Editing a minibinder against a UPF0149 family protein

Our target is a UPF0149 family protein from Methylomicrobium lacus, and our binder is a helical protein of 75 residues.

The target sequence: MTYQHIDSFFRHNDGVSSAAEAHGLATGMLCVNGQTPSNAWIKQLIEGEAPIGGDQARMLARLFEETQASLESDDYDFEPFLPDEDDVPLSEQIAALSDWCQGFLFGFGALYQDGAQSEQAKEILRDIAEFTKLDPDAAGEEDEVAFMEVSEYLRTAVLLLRAEFASKGRARIH

The starting design: MRRRPGRRGRKYLYVAYFQLFLELDEAQEGDPGRDEREDRAERELRAFAEANPDATLEEYQAEVDRILERFRAAR

Computed backbone of the complex, before any changes:
Amino acid sequence: MTYQHIDSFFRHNDGVSSAAEAHGLATGMLCVNGQTPSNAWIKQLIEGEAPIGGDQARMLARLFEETQASLESDDYDFEPFLPDEDDVPLSEQIAALSDWCQGFLFGFGALYQDGAQSEQAKEILRDIAEFTKLDPDAAGEEDEVAFMEVSEYLRTAVLLLRAEFASKGRARIH
Amino acid sequence: MRRRPGRRGRKYLYVAYFQLFLELDEAQEGDPGRDEREDRAERELRAFAEANPDATLEEYQAEVDRILERFRAAR
Repeated sequence: MTYQHIDSFFRHNDGVSSAAEAHGLATGMLCVNGQTPSNAWIKQLIEGEAPIGGDQARMLARLFEETQASLESDDYDFEPFLPDEDDVPLSEQIAALSDWCQGFLFGFGALYQDGAQSEQAKEILRDIAEFTKLDPDAAGEEDEVAFMEVSEYLRTAVLLLRAEFASKGRARIH
Repeated sequence: MRRRPGRRGRKYLYVAYFQLFLELDEAQEGDPGRDEREDRAERELRAFAEANPDATLEEYQAEVDRILERFRAAR
């Protein structure tokens, strides 16, 4: 499934800016409750928007299910859904990374209930919050390396957050 | 203009609340009045959102920083 095709679903969406933001939202929800149904995510994506077509809904559900499976996998398959450097300029990759982190915090926070957090979990969430401040218009050559490093960090960070919260919060999703 | 944020503004407010929560969640024993200062910090962010329905994410994040400065100074 290609990033650009999914991204086109959000062209006229006022609340969700990109496929990256949508994927961040799914990942954040799944970190809190690994059993979150795809329909709960899709409802968040289209809240206040025109209905989406059946084919779009099926492709979105597929993306969510693949994300859920990758987070449950022993193979460390998870990665943020971001545009490829061959398809977009670095500034758009950085904007997508910021979008992803915004979506992640929103999805995580929407399901998170007050409770103890490890210092490691707090540090990860603070790092993700700092990544929402990335400035696409200030992108330079060293920002390409930083983009890759943040993307690699997020792969591991998400798995750690899920391991801490998903089993604890599983019974709270309705 | 309207005092409530629109859908995009509600998202930014929610992200800002979570960022504020992360910074305020750090426990400190012997910090009397902390609950009252936390409640004030949350009210200040809500008030900012109502006064600035079209604020950008950057503007929300700058306001979180100002709120945290006031919170720490009032300790």

The site on the target is mostly helical. It has a largely nonpolar middle, including Leu105, Phe106, Gly109 and Leu125. Acidic Glu21 and Glu47 lie toward one end, and basic Lys122 and Arg126 toward the other. The binder meets it mainly with its first helix.

Every structure and binding outcome here comes from computation, and none has been measured. We compare each mutant with the working design, the best so far, beginning with the starting sequence.

1. We begin with p.Phe18Tyr + p.Gln61Met. Binder Phe18 lies against target Leu105, Phe108, Gly109 and Leu125, while Gln61 hydrogen-bonds to target Thr132 and touches Lys133. The pair is expected to hurt. No reliable complex emerges. A hydroxyl may suit that greasy patch poorly, but methionine also gives up a hydrogen bond, so either could be responsible.

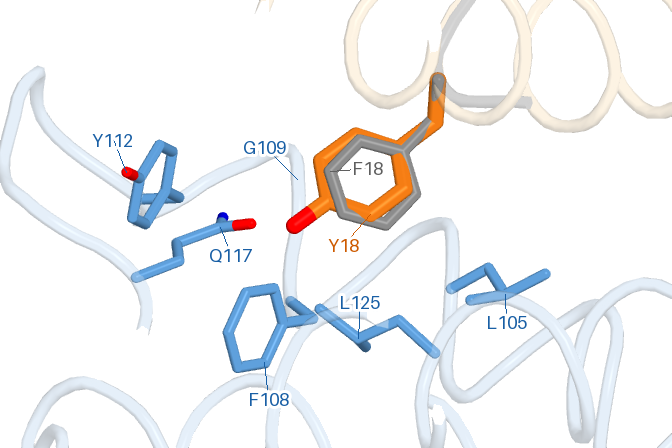
The p.Phe18Tyr edit near target Leu105, Phe108 and Leu125, with the old side chain gray, the new one orange and target residues blue. These views use one predicted model apiece and draw its polar contacts as dashes; the text follows the consensus of the predictions, so the two can differ.

2. Next comes p.Arg8Gln, replacing an arginine that hydrogen-bonds to the backbone of target Asp14. The score is essentially unchanged, so we keep arginine. Gln8 only grazes target Ser17 and Glu21. Binder Arg7 loses its salt bridge to target Glu49 as Arg10 gains one to Glu47, so the changes may cancel.

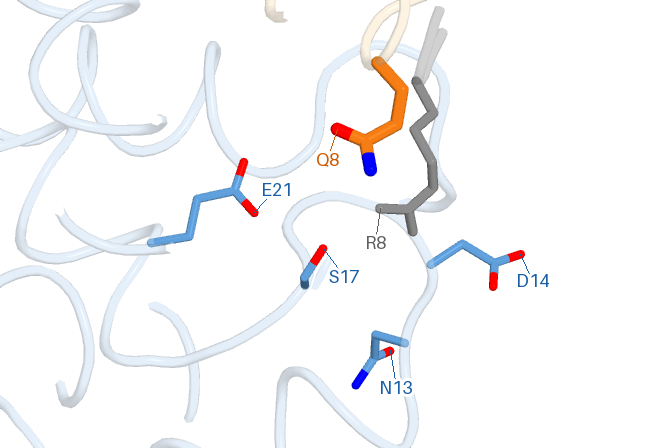
The p.Arg8Gln edit beside target Asp14, Ser17 and Glu21.

3. In p.Leu22Met + p.Glu23Asp, the original leucine touches target Leu125 and the glutamate pairs with target Arg126. This mutant is inferior by the score. Its placement is uncertain; a shorter acid or a more flexible hydrophobic side chain might each weaken the fit.

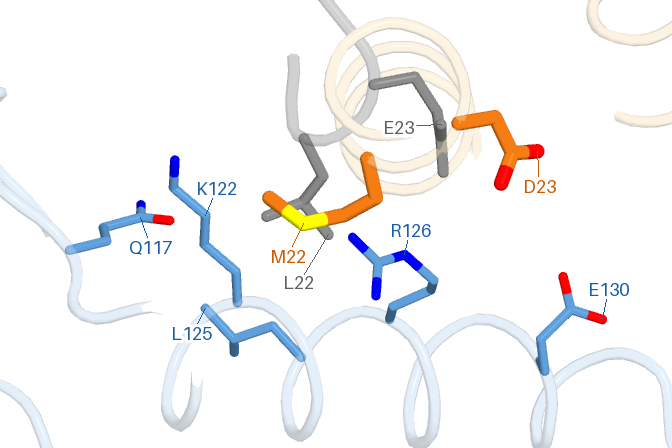
The p.Leu22Met + p.Glu23Asp edits near target Lys122, Leu125 and Arg126.

4. Now consider p.Gln19Asn + p.Gln61Pro. Binder Gln19 rests on target Ala129, and Gln61, in the third helix, contacts target Thr132 and Lys133. We expect these edits to hurt. The binder finds no convincing position. Proline tends to disrupt helices, though the shorter asparagine could also matter.

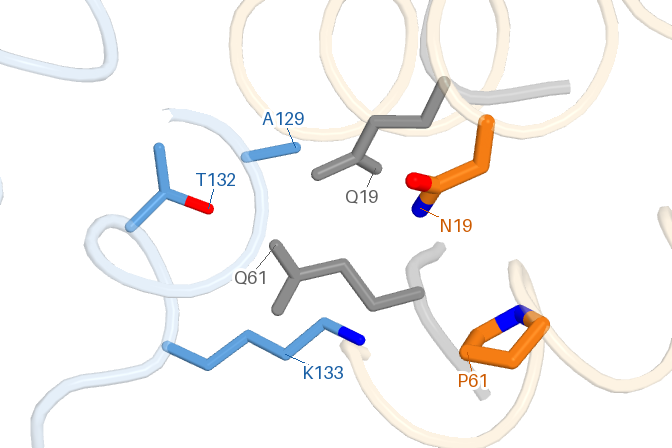
The p.Gln19Asn + p.Gln61Pro edits near target Ala129, Thr132 and Lys133.

5. With p.Lys11His + p.Gln19Tyr, we replace a lysine that bonds to target Glu21 and the Gly15 backbone, along with the glutamine on target Ala129. By the score, the result is inferior. There is no dependable structure to inspect. Histidine lacks lysine's reach and steady charge, but tyrosine's bulk is another suspect.

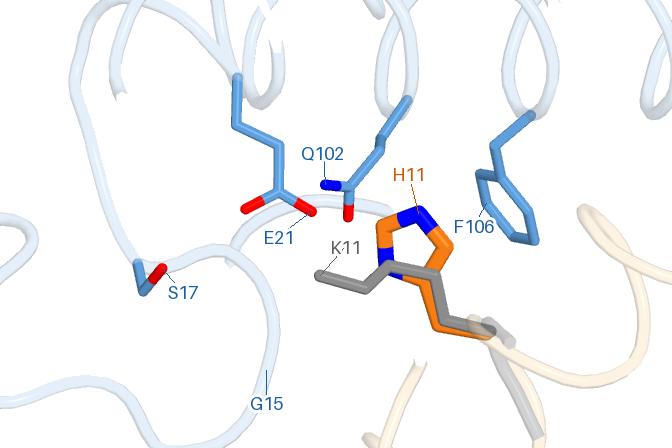
The p.Lys11His edit among target Gly15, Glu21 and Gln102.

6. Take p.Tyr14Glu. This binder tyrosine covers target Phe106, Gly109 and Ala110, and hydrogen-bonds to the backbone of the latter two. The edit is expected to help greatly, and the mutant becomes the working design. Glu14 keeps only the Phe106 contact, while binder Glu26 now leans on target Lys122. Those contacts hardly explain the gain; perhaps removing the ring lets the helix settle better.

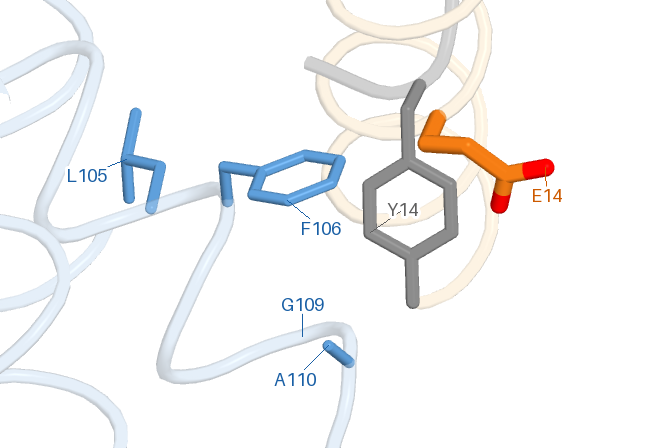
The p.Tyr14Glu edit against target Phe106, Gly109 and Ala110.

7. We turn to p.Glu26Asp + p.Gln61Met. Binder Glu26 touches target Lys122 and pairs with Arg126, close to the like-charged Glu119; Gln61 hydrogen-bonds to target Thr132. The mutant is far inferior by the score. Asp26 forms salt bridges with both basic residues, and binder Asp65 gains one with target Lys133, yet Met61 scarcely reaches the target. Losing the glutamine's contacts may outweigh the new bridges, though neither edit is isolated.

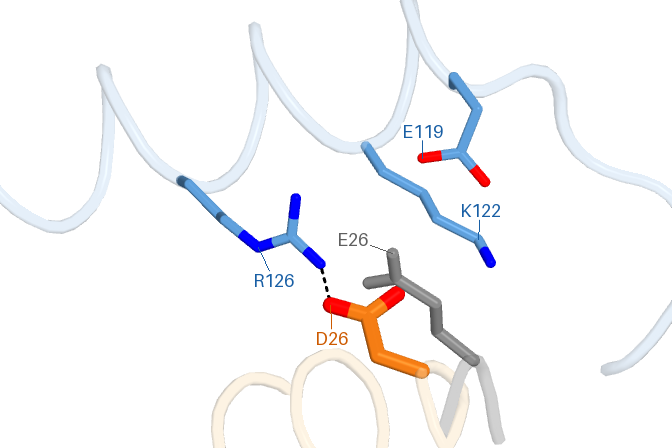
The p.Glu26Asp edit among target Glu119, Lys122 and Arg126.

8. In p.Arg7Leu + p.Phe18Asp, the outgoing arginine contacts target Gly15, Glu47 and Glu49, and the phenylalanine occupies the patch around target Leu105. This combination is expected to hurt badly. The complex cannot be placed with confidence. A charge on a nonpolar surface is a plausible cause, although leucine also forfeits arginine's polar bonds.

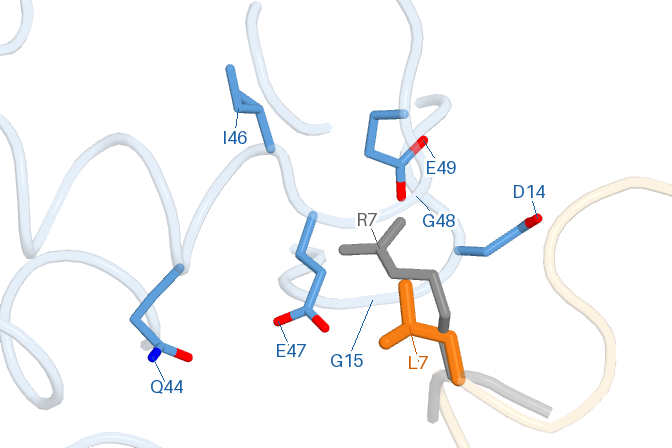
The p.Arg7Leu edit near target Gly15, Glu47 and Glu49.

9. The edit p.Asp39Asn falls in the binder's second helix, where aspartate has no lasting target contact. It makes no real difference to the score and is set aside. Asparagine stays clear of the target too, which probably explains the indifference.

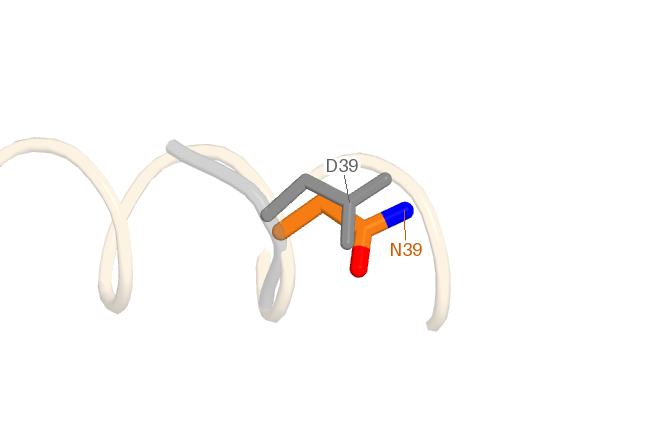
The p.Asp39Asn edit, with no target residue close enough to draw.

10. With p.Tyr12Leu, we change a binder residue that just brushes target Gln102. The mutant comes out about level, and tyrosine stays. Leucine makes the same faint contact, suggesting that this position contributes little.

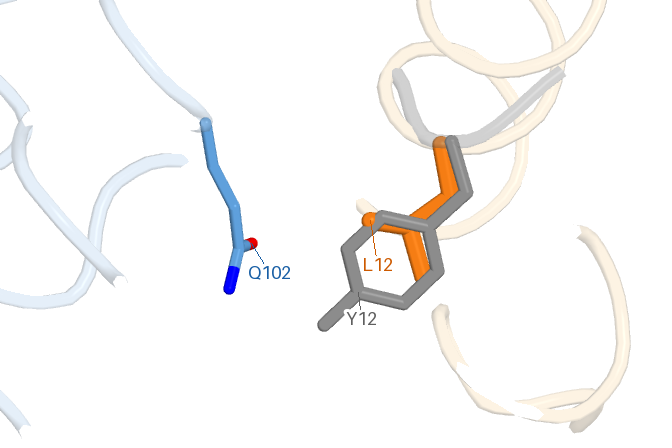
The p.Tyr12Leu edit beside target Gln102.

11. Next is p.Glu14Phe + p.Asp25Tyr. Binder Glu14 lies on target Phe106, while Asp25 only skims target Gly115. By the score, this is much inferior. No trustworthy arrangement appears. A ring at 14 may undo the benefit of removing tyrosine, but the new ring at 25 could also interfere.

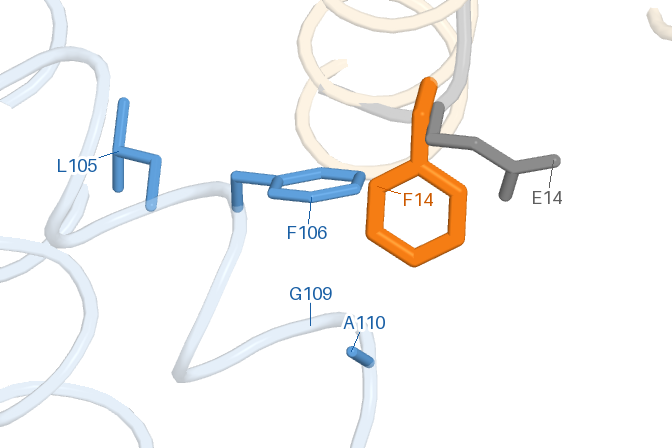
The p.Glu14Phe edit near target Phe106, Gly109 and Ala110.

12. Consider p.Gly6Ser + p.Arg7Tyr. Binder Gly6 sits in a loop without steady target contact, and Arg7 bonds to the backbone of target Glu47 and pairs with Glu49. The edits are expected to help, and both enter the working design. Ser6 remains unengaged. Tyr7 nestles against target Gly15, Val16 and Phe106 and hydrogen-bonds to Glu21, while binder Lys11 gains a hydrogen bond to target Gln102. Tyrosine's ring and hydroxyl plausibly suit this mixed surface, though serine may contribute.

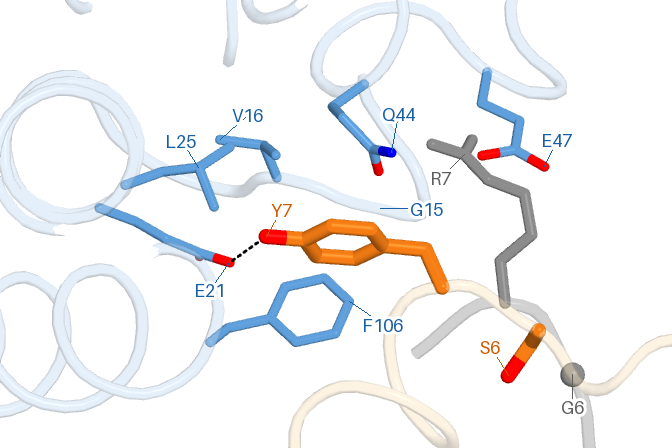
The p.Gly6Ser + p.Arg7Tyr edits near target Gly15, Val16, Glu21 and Phe106.

13. Now we try p.Lys11Arg. The lysine pairs with target Glu21, hydrogen-bonds to Gln102 and touches Phe106. Arginine is expected to hurt severely. It keeps the salt bridge but loses Gln102, and binder Tyr7 loses its hydrogen bond to target Glu21. The broader charged tip apparently fits this network poorly.

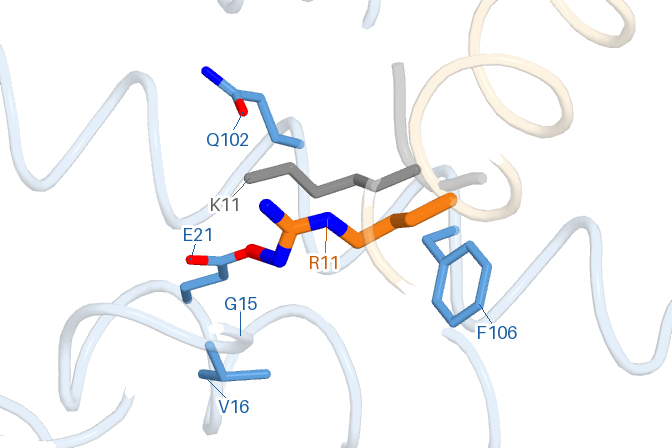
The p.Lys11Arg edit among target Glu21, Gln102 and Phe106.

14. In p.Glu14Phe + p.Val15Asn, the glutamate touches target Phe106 and Gly109, and the valine touches target Gln102, Leu105 and Thr132. The score puts this mutant far below the working design. Its binding position is unresolved. We may again be seeing crowding at 14, or the cost of a polar amide against target Leu105.

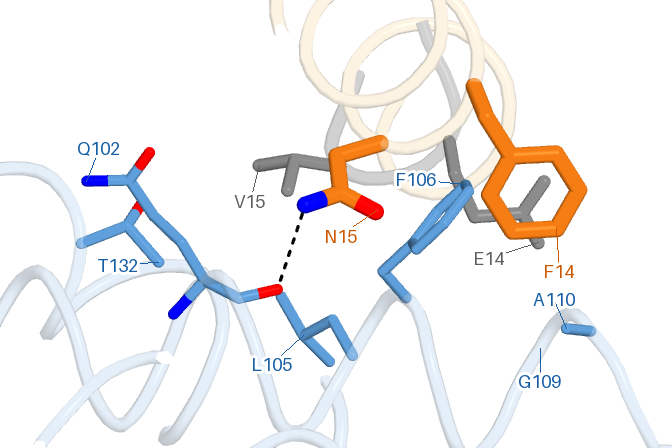
The p.Glu14Phe + p.Val15Asn edits near target Gln102, Leu105, Phe106 and Gly109.

15. With p.Val15Ile + p.Arg37Lys, we alter that same valine and a second-helix arginine with no persistent target contact. The pair is expected neither to help nor to hurt, and is dropped. Ile15 retains target Gln102 and Leu105 and trades Thr132 for Phe106, while Lys37 stays out of contact. The extra carbon seems tolerated.

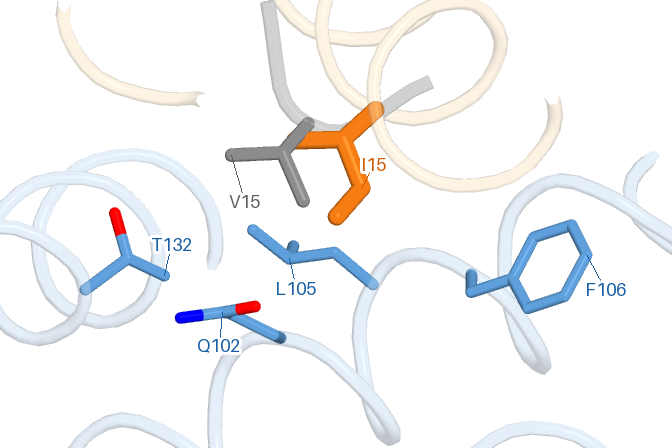
The p.Val15Ile edit beside target Gln102, Leu105, Phe106 and Thr132.

16. Here we combine p.Lys11Arg + p.Asp39Asn, changing the lysine between target Glu21 and Gln102 and the noncontacting aspartate. The result is far inferior by the score. Arg11 holds target Glu21 and reaches the Gly15 backbone, but Gln102 is lost, as is binder Tyr7's hydrogen bond. Asn39 makes no steady contact, and the single mutants point to arginine as the cause.

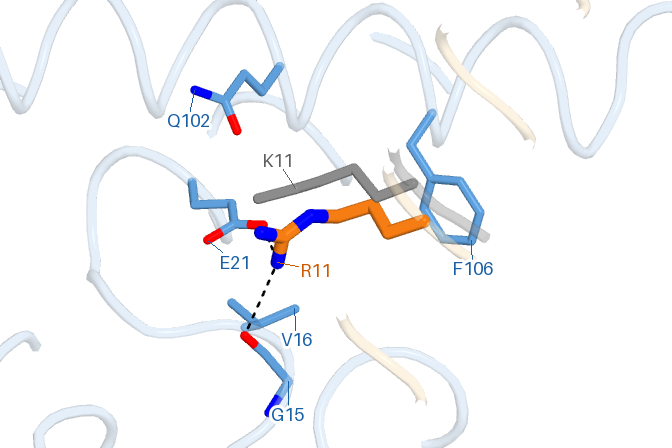
The p.Lys11Arg edit near target Gly15, Glu21 and Gln102.

17. We move to p.Val15Ile + p.Phe18Ile. Both original residues touch target Leu105; the valine also meets Gln102 and Thr132, and the phenylalanine Phe108, Gly109 and Leu125. This mutant is superior by the score and becomes the working design. Ile15 keeps target Gln102 and Leu105, and Ile18 only Leu105. Binder Tyr7, Gln19 and Glu23 gain contacts with target Glu21, Ala129 and Arg126, respectively. A smaller hydrophobic residue at 18 may seat the helix better, though it might need Ile15 alongside.

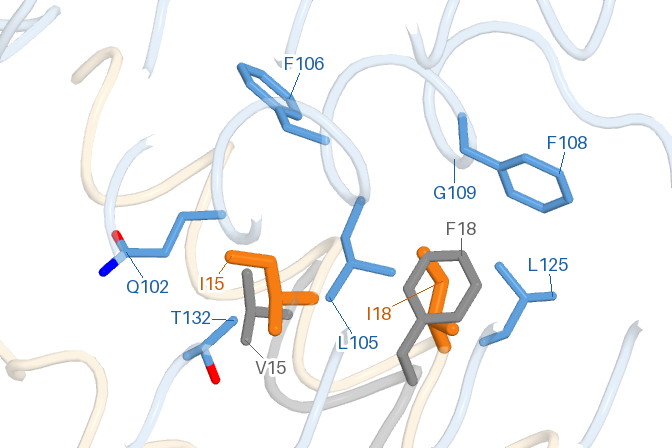
The p.Val15Ile + p.Phe18Ile edits near target Gln102, Leu105, Phe108 and Leu125.

18. On this background we revisit p.Lys11Arg + p.Asp39Asn. Binder Lys11 still contacts target Glu21, Gln102 and Phe106, and Asp39 has no steady partner. The pair is expected to hurt considerably. Arg11 loses target Gln102, binder Tyr7 stops packing against target Glu21, and Asn39 remains unengaged. Once more, preserving the charge seems insufficient.

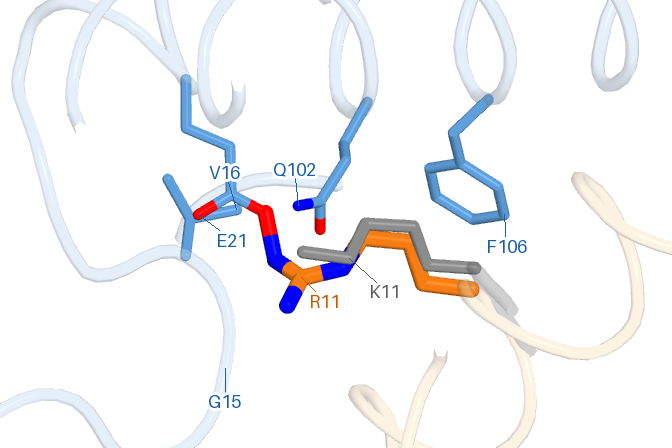
The p.Lys11Arg edit beside target Val16, Glu21, Gln102 and Phe106.

The best design overall is mutant 17, carrying p.Gly6Ser + p.Arg7Tyr + p.Tyr14Glu + p.Val15Ile + p.Phe18Ile. It is far superior to the start by the score, and its interface is predicted with confidence.

The final sequence: MRRRPSYRGRKYLEIAYIQLFLELDEAQEGDPGRDEREDRAERELRAFAEANPDATLEEYQAEVDRILERFRAAR

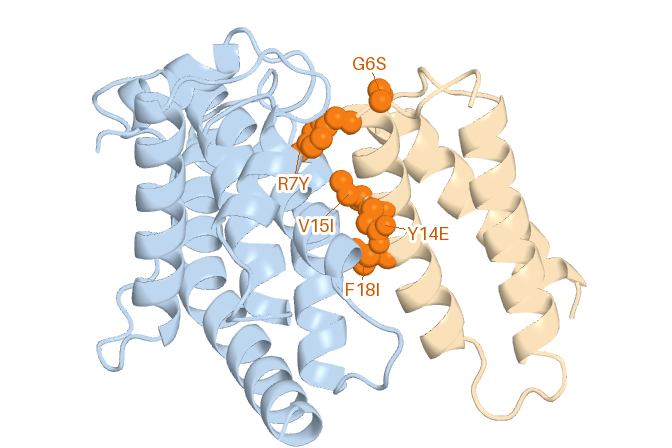
The final complex, with the target pale blue, the binder pale orange and side chains that differ from the start as orange spheres.

So what does this target want? The predictions favor a helix with lysine at binder position 11, linking target Glu21 and Gln102, and tyrosine at 7, touching target Phe106 and hydrogen-bonding to Glu21. They favor glutamate over tyrosine at 14, and moderately sized hydrophobic side chains at 15 and 18, against target Leu105.

Around that core, the modelled binder keeps Leu22 on target Leu125, acids at 23, 25 and 26 facing target Lys122 and Arg126, arginines at 4 and 10 facing target Glu47, and Gln61 bonded to target Thr132. These roles rest on contacts and paired edits, so they are less certain.

The clearest things to avoid are arginine at binder position 11 and a return to tyrosine at 14. Paired edits also caution against phenylalanine at 14, polar groups at 15 or 18, and replacing Gln61. Above all, the predictions favor side chains that fit together along the helix, even when an individual residue touches less of the target.